# Side-chain chemistry at a nanobody interface with an oyster perlucin-like protein

A surface that mixes polar loops with exposed hydrocarbon poses two problems: a binder must cover the nonpolar groups while replacing the hydrogen bonds that the polar ones would otherwise make with water. The target here, perlucin-like isoform X1 from Ostrea edulis, presented such a surface to a 126-residue nanobody. All structures and binding effects were estimated by modeling, and none has been tested experimentally.

Target sequence (possibly one domain of the protein): MTMSIMKTKILATCLVLVCSTTDGCGIGWLQFKDKCYLFTNTQASWGTAQIICGAFRSHLAEPKTKSESHCLMNHTDNLGGNFWIGISDIVKEGKWIYTSTQHPVVIHDFHPTNPNSQNISDCVALRHDYQGHWSDEPCHTTFYFICEKENVDHGLLIG

Starting nanobody: QVQLVESGGGLVQPGGSLRLSCAASGSISSGSVMGWYRQAPGKQRELVAHIILRDITEYADSVKGRFTISRDNAKNTVYLQMNSLKPEDTAVYYCNERDIFRVSIRVKDLDAYGSWGQGTQVTVSS

Predicted structure:
């Protein structure tokens, strides 16, 4: 309801000063709840993509809820490309983990035909031809990628 | 509005070497991706190598071990050292610069995004 109140504020006056930005995410980053996502416009292998996200004090995206996963899937589908996320089974085949914590994934959104490339496809991408659903892919493949960081300013404003 | 000027192309025999240069106007931003693409007649433009940010490199599989991309910050110039050239490397080579933070551009429209040089011809033949 609070987000509806902000939109109602805009409707209440024609001259309402528009807030300029979301301070926590920064230019180029998309906000979803307490997270910020960067859908890059350049391609890299999975490992290189993780390093690049690290340069932005972030990591490859690690969706922990269905709503987060669906946000990433829908935007991937709208952009029309394939995007790496921070999930792999490199350490143990068939055991998908989040790279930043090494914890097992708590949700998944694999396309029904995936995972399907045992022993050679250890990294997870969102695929446009799967409407953004997850697919296992060879980690050396160059794809676009999604970085994720916490929206610290959003959390501070709420708390 | 970065302007890019390529040089260093030419005719070379198989097994030979060339060094391409791409001079950029202004300084390289913190979000900059600079790199080399190539287009052979009748084929689509393809990535050859790029420097992401200041020092992270990625290469196409077809050129790994033969080509090296590097940067001279003092001259705002990116180089492509091409060794062990093969006839299939024959193409027009284009320099590109783009900002990694430009989101919401559909992937099919990314070739129009950023700045491109005019191209330099590389021909590998005996």
């Amino acid at each position: 309801m609070t987000m509806s109140i902000m939109k109602t504020k805009i409707l209440a006056t024609c001259l309402v000063l528009v807030c300029s930005t979301t301070d926590g995410c920064g230019i180029g980053w998309l906000q979803f709840k307490d997270k910020c996502y960067l859908f890059t416009n350049t391609q890299a292998s999975w490992g290189t993509a993780q390093i690049i996200c690290g340069a932005f004090r972030s990591h490859l995206a690690e969706p922990k809820t269905k709503s987060e996963s669906h946000c990433l899937m829908n935007h991937t589908d709208n952009l029309g490309g394939n995007f790496w996320i921070g999930i792999s089974d490199i350490v143990k085949e068939g055991k998908w983990i989040y790279t930043s914590t090494q914890h097992p994934v708590v949700i998944h959104d694999f396309h029904p035909t995936n995972p399907n490339s045992q022993n050679i496809s250890d990294c997870v991408a969102l695929r446009h031809d799967y409407q953004g659903h997850w697919s296992d892919e060879p980690c050396h493949t160059t794809f676009y990628f999604i970085c994720e960081k916490e929206n610290v300013d959003h959390g501070l404003l709420i708390g | 509005q970065v302007q890019l000027v390529e040089s260093g192309g030419g005719l070379v025999q198989p097994g030979g070497s060339l060094r391409l240069s791409c001079a950029a106007s202004g300084s390289i931003s913190s979000g900059s991706v600079m790199g080399w693409y190539r287009q052979a007649p009748g084929k689509q433009r393809e990535l050859v190598a790029h420097i992401i940010l200041r020092d992270i490199t990625e290469y196409a599989d077809s050129v790994k071990g033969r080509f090296t991309i590097s940067r001279d910050n003092a001259k705002n110039t990116v180089y492509l050292q091409m060794n062990s050239l093969k006839p299939e490397d024959t193409a027009v080579y284009y320099c590109n610069e783009r900002d990694i933070f430009r989101v919401s551009i559909r992937v099919k429209d990314l070739d129009a995004y950023g700045s491109w040089g005019q191209g330099t011809q590389v021909t590998v033949s005996s």

Numbering is sequential along each chain and follows no antibody scheme. Target residues are labeled as such, and all others belong to the binder. The site comprised a polar loop containing target N41, T42 and Q43, helical positions including target I52, F56 and L79, and strand positions including target L38 and Y144. Each variant was made from, and compared with, the current lead, initially the starting nanobody.

## Contacts around target F56 and N41

L53F+R102Y, in CDR2 and CDR3 respectively, was predicted to destabilize the complex severely. L53 had rested against target F56, while R102 only grazed target N41. The variant could not be placed reliably on the target, so its contacts were unknown. Either new aromatic ring may have been difficult to accommodate.

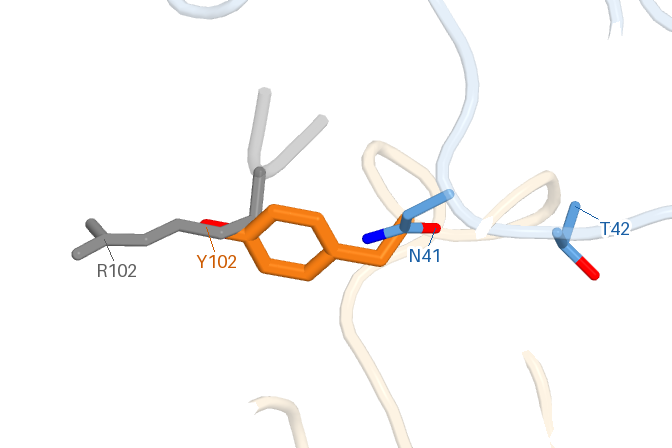
R102Y near target N41 and T42, with the variant overlaid on the earlier pose (old side chain gray, new side chain orange, target residues blue). Throughout, dashed lines are the polar contacts of just the one model drawn; the text counts only contacts that most of the models share.

With R98K+L110I, both in CDR3, predicted affinity fell sharply. R98 had donated a hydrogen bond to the backbone of target N41, and L110 had lain against target N41 and Y144. No dependable binding arrangement emerged. Lysine keeps the charge of arginine but lacks its planar array of donors, and isoleucine branches closer to the backbone than leucine, so either change could have disturbed the fit.

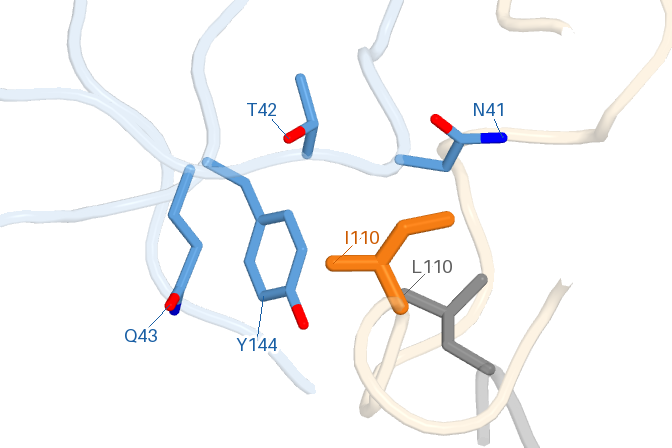
L110I near target N41, T42, Q43 and Y144, with the variant overlaid on the earlier pose.

## The edge around target T48

E58A+R106T, spanning CDR2 and CDR3, was computed to be strongly unfavorable. E58 had formed a hydrogen bond with target T48 and touched target A44 and T142, whereas R106 only brushed target N78 and L79. The variant's position on the target was uncertain. Removing the carboxylate was a plausible cause, although R106T may have contributed.

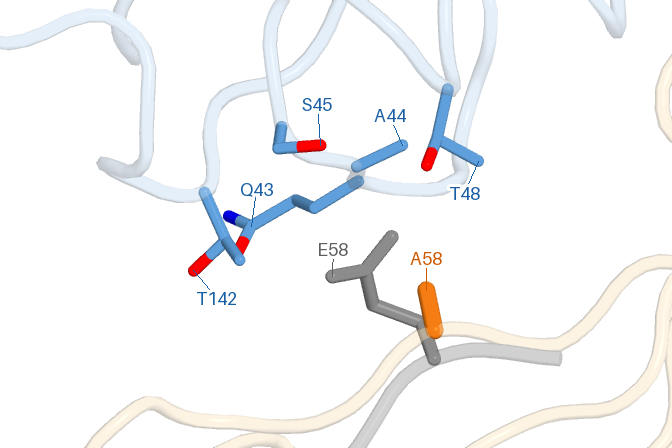
E58A with target Q43, A44, S45, T48 and T142.

E58A+Y113I, pairing the same alanine with a different CDR3 substitution, was expected to hurt. A58 lost the hydrogen bond to target T48 and retained only marginal contact with target Q43, while I113 gave up the tyrosine's light contact with target N41. A new contact between H50 and target T42 evidently did not compensate.

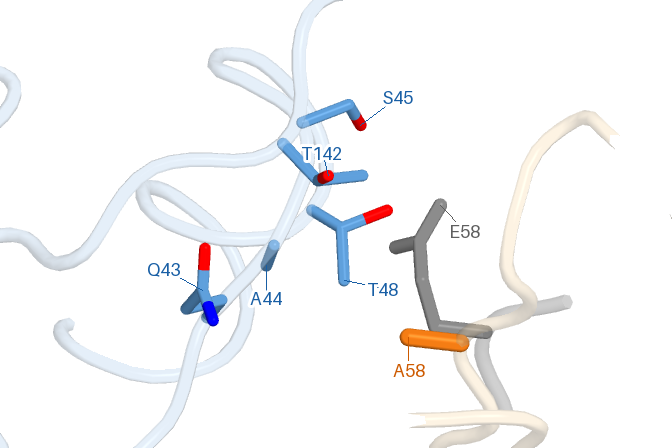
E58A, from the variant also carrying Y113I, with target Q43, A44, S45, T48 and T142.

## The nonpolar patch and the neighboring loop

F101V+R102G, at adjacent CDR3 positions, was predicted to stabilize the complex and became the current lead. V101 covered target L38 and F56, as the phenylalanine had, so this patch did not appear to require an aromatic partner. G102 lay lightly against target G28 and N41, where arginine had made little contact. Less bulk and greater backbone freedom may have let the loop settle, but the two effects were not separated.

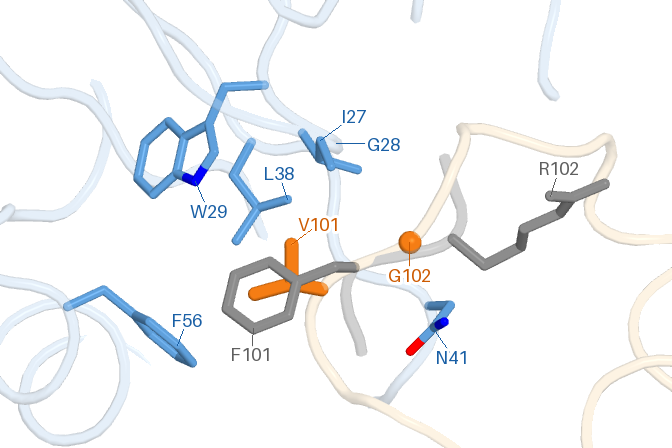
F101V+R102G with target I27, G28, W29, L38, N41 and F56.

V33I+Y113S, in CDR1 and CDR3, was predicted to be harmful. I33 preserved the valine's contact with target T42. In the current lead, Y113 lay against target N41 and hydrogen-bonded to it, but S113 made no persistent target contact. Serine was probably too short to deliver its hydroxyl to the same place, although a cost from the larger I33 could not be excluded.

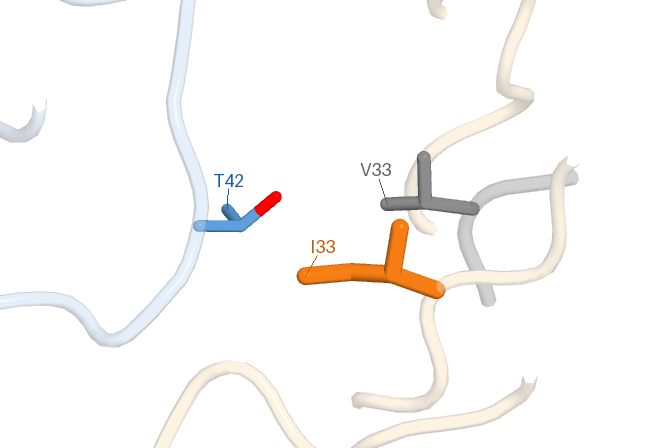
V33I beside target T42.

## Hydrogen-bonding sites at target S45, T48 and N41

The CDR2 substitution E58Y was computed to be highly unfavorable. In the current lead, E58 hydrogen-bonded to target S45 and T48. Y58 still touched target A44 and T142 but made neither bond, and a separate bond between S104 and target H75 also disappeared. This single substitution suggested that a bulky phenol could not replace a carboxylate, whose oxygens are well suited to accepting bonds from serine and threonine.

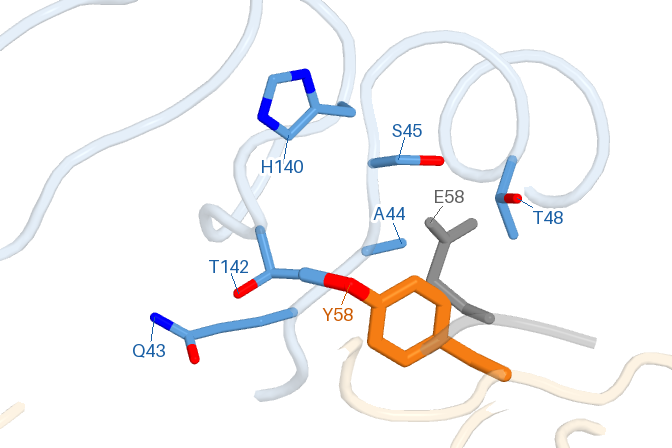
E58Y with target Q43, A44, S45, T48, H140 and T142.

Predicted affinity rose with L110Q in CDR3, and the substitution was carried forward. Q110 maintained the leucine's contact with target Y144 and added a hydrogen bond to target N41. Glutamine probably suited this boundary because its methylenes can lie against a ring while its amide pairs with another amide.

The surroundings also rearranged. The backbone bond to target N41 passed from D99 to V103, and L47 and I52 gained contacts with target Q43 and T42, respectively. H50 lost a hydrogen bond to target T42, and I100 lost contact with target T40.

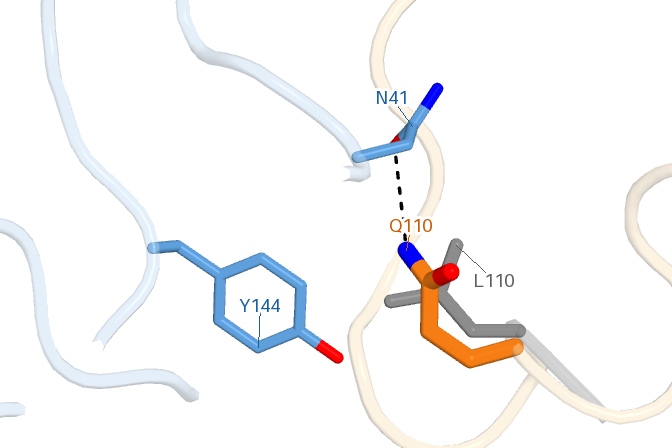
L110Q with target N41 and Y144.

R98I, in CDR3, was predicted to destabilize the complex greatly. Isoleucine cannot supply the side-chain hydrogen bond that R98 made to the backbone of target N41, and modeling yielded no trustworthy placement for the variant. Together with the earlier lysine-containing variant, this suggested a need for arginine's reach and donor geometry.

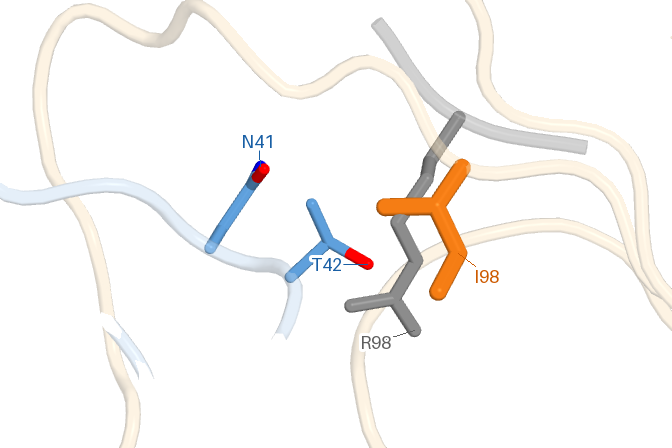
R98I near target N41 and T42.

## CDR2 beside the target helix and rim

I52H was expected to hurt substantially. Binder I52 had bridged target T42 and target I52, whereas H52 retained only the latter contact. The nanobody shifted on the target, and L47 lost contact with target Q43. A flat, polar imidazole seemed a poor match for a space bordered by methyl groups.

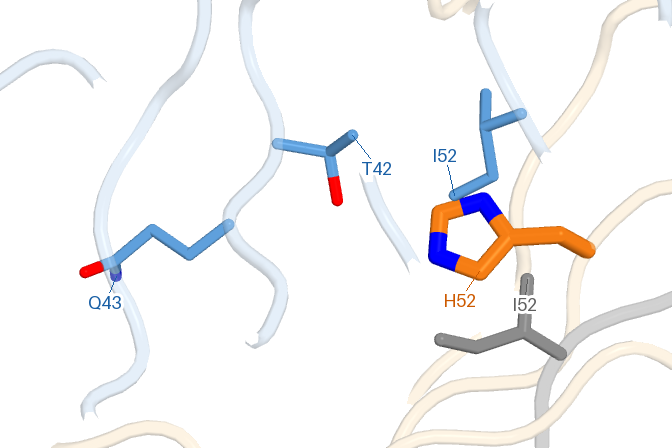
Binder I52H with target T42, Q43 and I52.

Y59H was predicted to be harmless but offered no clear benefit, and it was not retained. Both side chains merely skimmed target T142, consistent with a peripheral position at which either ring was acceptable.

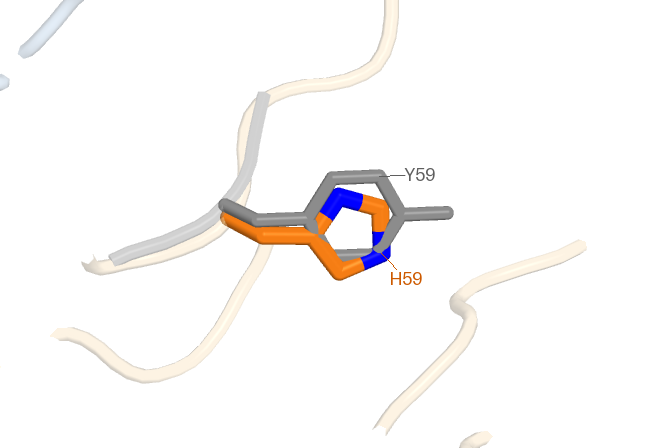
Y59H, with no target residue close enough to be drawn.

## CDR3 and CDR1 along the target helices

I100V+S104G, both in CDR3, was computed to be favorable and became the current lead. V100 kept the isoleucine's contacts with target I52 and F56. G104 gave up the serine's hydrogen bond to the backbone of target F39 and only grazed target F39, N41 and L79. Meanwhile, L53 gained contact with target F56, and Q110 with target N41. Smaller residues may have allowed closer seating that outweighed the lost bond, though neither substitution was tested alone.

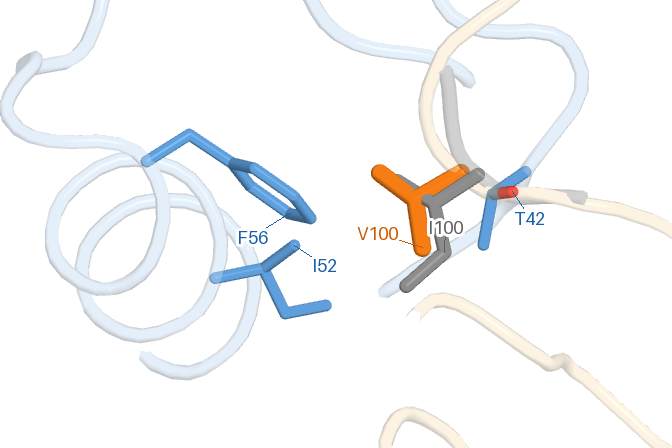
I100V with target T42, I52 and F56.

S32G, in CDR1, left predicted affinity essentially unchanged and was not adopted. Neither serine nor glycine engaged the target consistently. Neighboring V33 lost its contact with target T42, apparently at little cost.

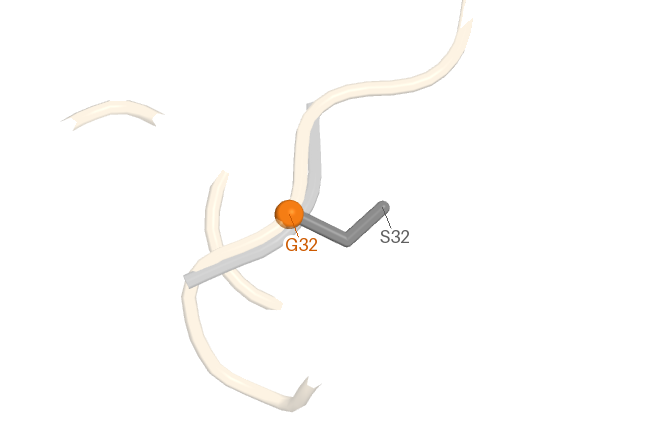
S32G, with no target residue close enough to be drawn.

For G31F+V107I, in CDR1 and CDR3, predicted affinity fell. F31 reached target F56, where glycine had made no lasting contact. I107 preserved the backbone-to-backbone hydrogen bond with target L79 and the contacts with target G80 and Y144, but lost target G81. Elsewhere, E58 gained contact with target T142, while V100 lost target I52 and Q110 no longer lay against target N41.

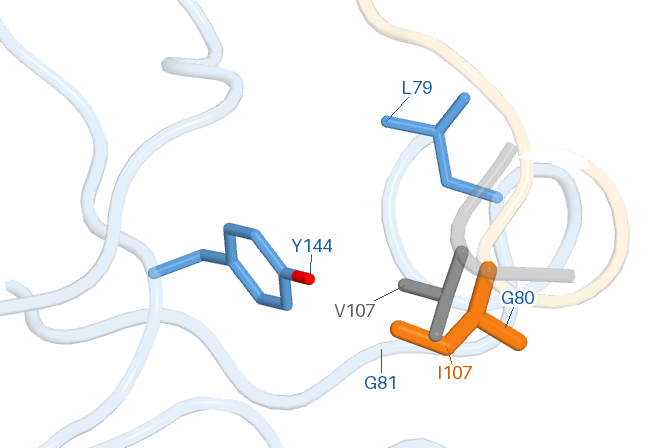
V107I with target L79, G80, G81 and Y144.

G31F alone was also predicted to be harmful. The ring again met target F56, but L53 lost its contact with that residue, and V100 again lost target I52. The added phenylalanine may therefore have displaced existing packing. Because G31F was detrimental by itself, the preceding result could not be blamed specifically on V107I.

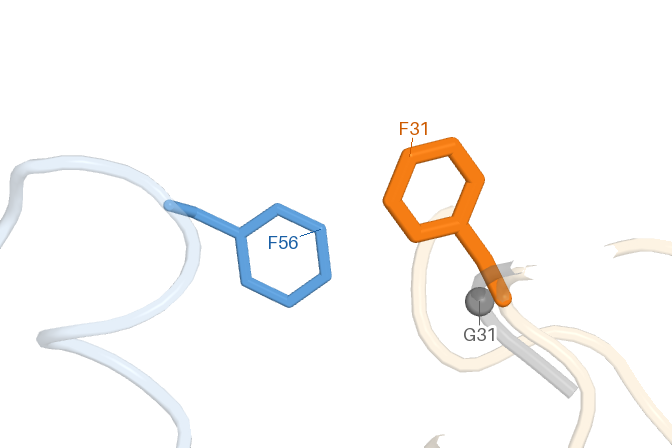
G31F beside target F56.

## Both ends of the polar loop

E58Q+G102Y, in CDR2 and CDR3, was computed to be very unfavorable. E58 had bonded to the side chain and backbone of target S45 and to target T48, while G102 lay lightly against target G28, L38, F39 and N41. The variant had no reliably modeled binding mode. Glutamine removes the charge and exchanges an acceptor for a donor, and tyrosine may have crowded the space around G102. Their contributions remained unresolved.

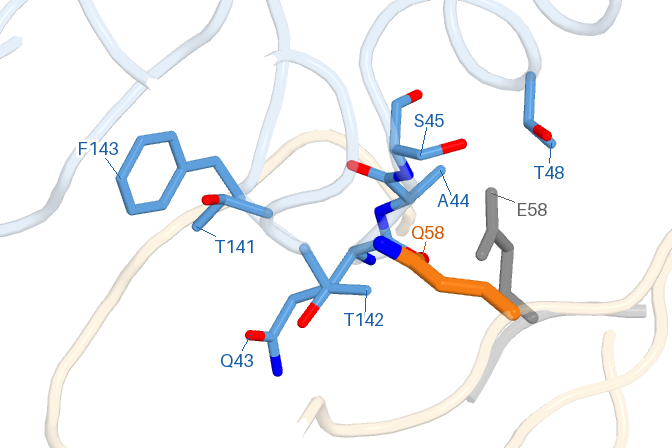
E58Q near target Q43, A44, S45, T48, T141, T142 and F143, with the variant overlaid on the earlier pose.

The CDR3 substitution D99N was predicted to destabilize the complex. D99 had only brushed target T42, whereas N99 bonded through its backbone to target N41. V100 also gained a backbone bond to target N41 and contact with target T40, and H50 bonded to target T42. However, V103 lost its bond to target N41, I52 lost target T42, and V100 lost target I52. The contacts did not clearly explain the outcome, although the lost packing may have outweighed the added hydrogen bonds.

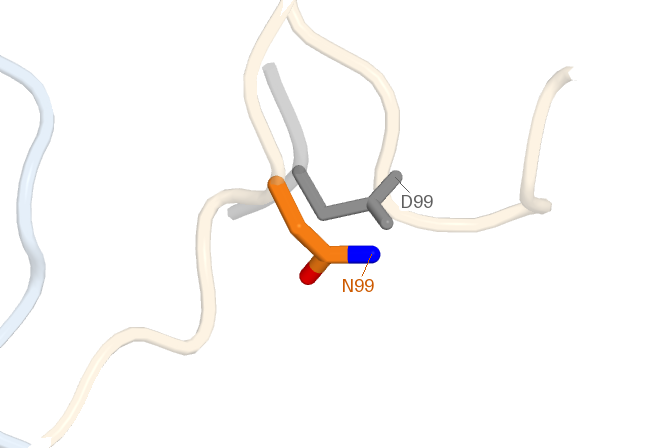
D99N, with no target residue close enough to be drawn.

## The overall interface

The best design carried I100V+F101V+R102G+S104G+L110Q, all in CDR3. Its predicted binding was far better than that of the starting nanobody, and its interface was modeled with confidence.

Final nanobody: QVQLVESGGGLVQPGGSLRLSCAASGSISSGSVMGWYRQAPGKQRELVAHIILRDITEYADSVKGRFTISRDNAKNTVYLQMNSLKPEDTAVYYCNERDVVGVGIRVKDQDAYGSWGQGTQVTVSS

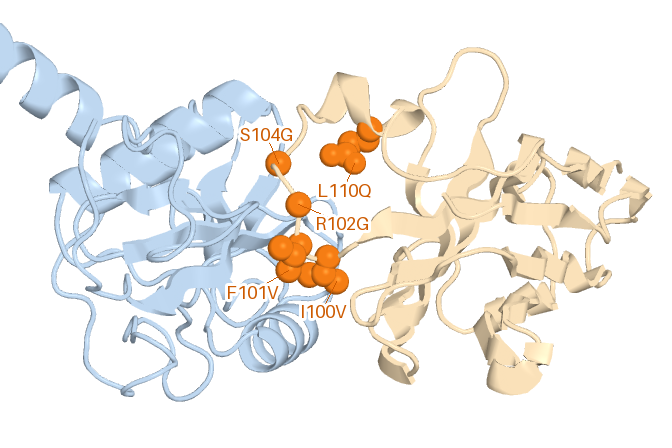
The final complex, with the target pale blue, the binder pale orange and side chains that differ from the start shown as orange spheres.

The predictions favored surrounding target N41 with polar partners: R98 for its backbone, together with Q110, Y113 and the backbones of V103 and I105. At the other end of that loop, they favored the E58 carboxylate against target S45 and T48. H50 bonded to the backbone of target Q43, and framework D61 and K64 bonded to target H140, although these positions were never varied.

On the nonpolar surface, the predictions favored aliphatic side chains: I52 and V100 against target I52, and L53, V100 and V101 around target F56, with V101 also covering target L38. V107 joined a backbone bond to target L79 with packing against target Y144. Glycines at 102 and 104 accompanied predicted gains, though only in paired substitutions.

The predictions argued against replacing R98, E58 or D99, introducing histidine at binder position 52, or adding phenylalanine at 31. Less directly, they disfavored tyrosine at 102 and smaller residues at 113. Overall, they favored a compact CDR3 and well-placed polar groups, and disfavored new contacts that came at the expense of existing packing.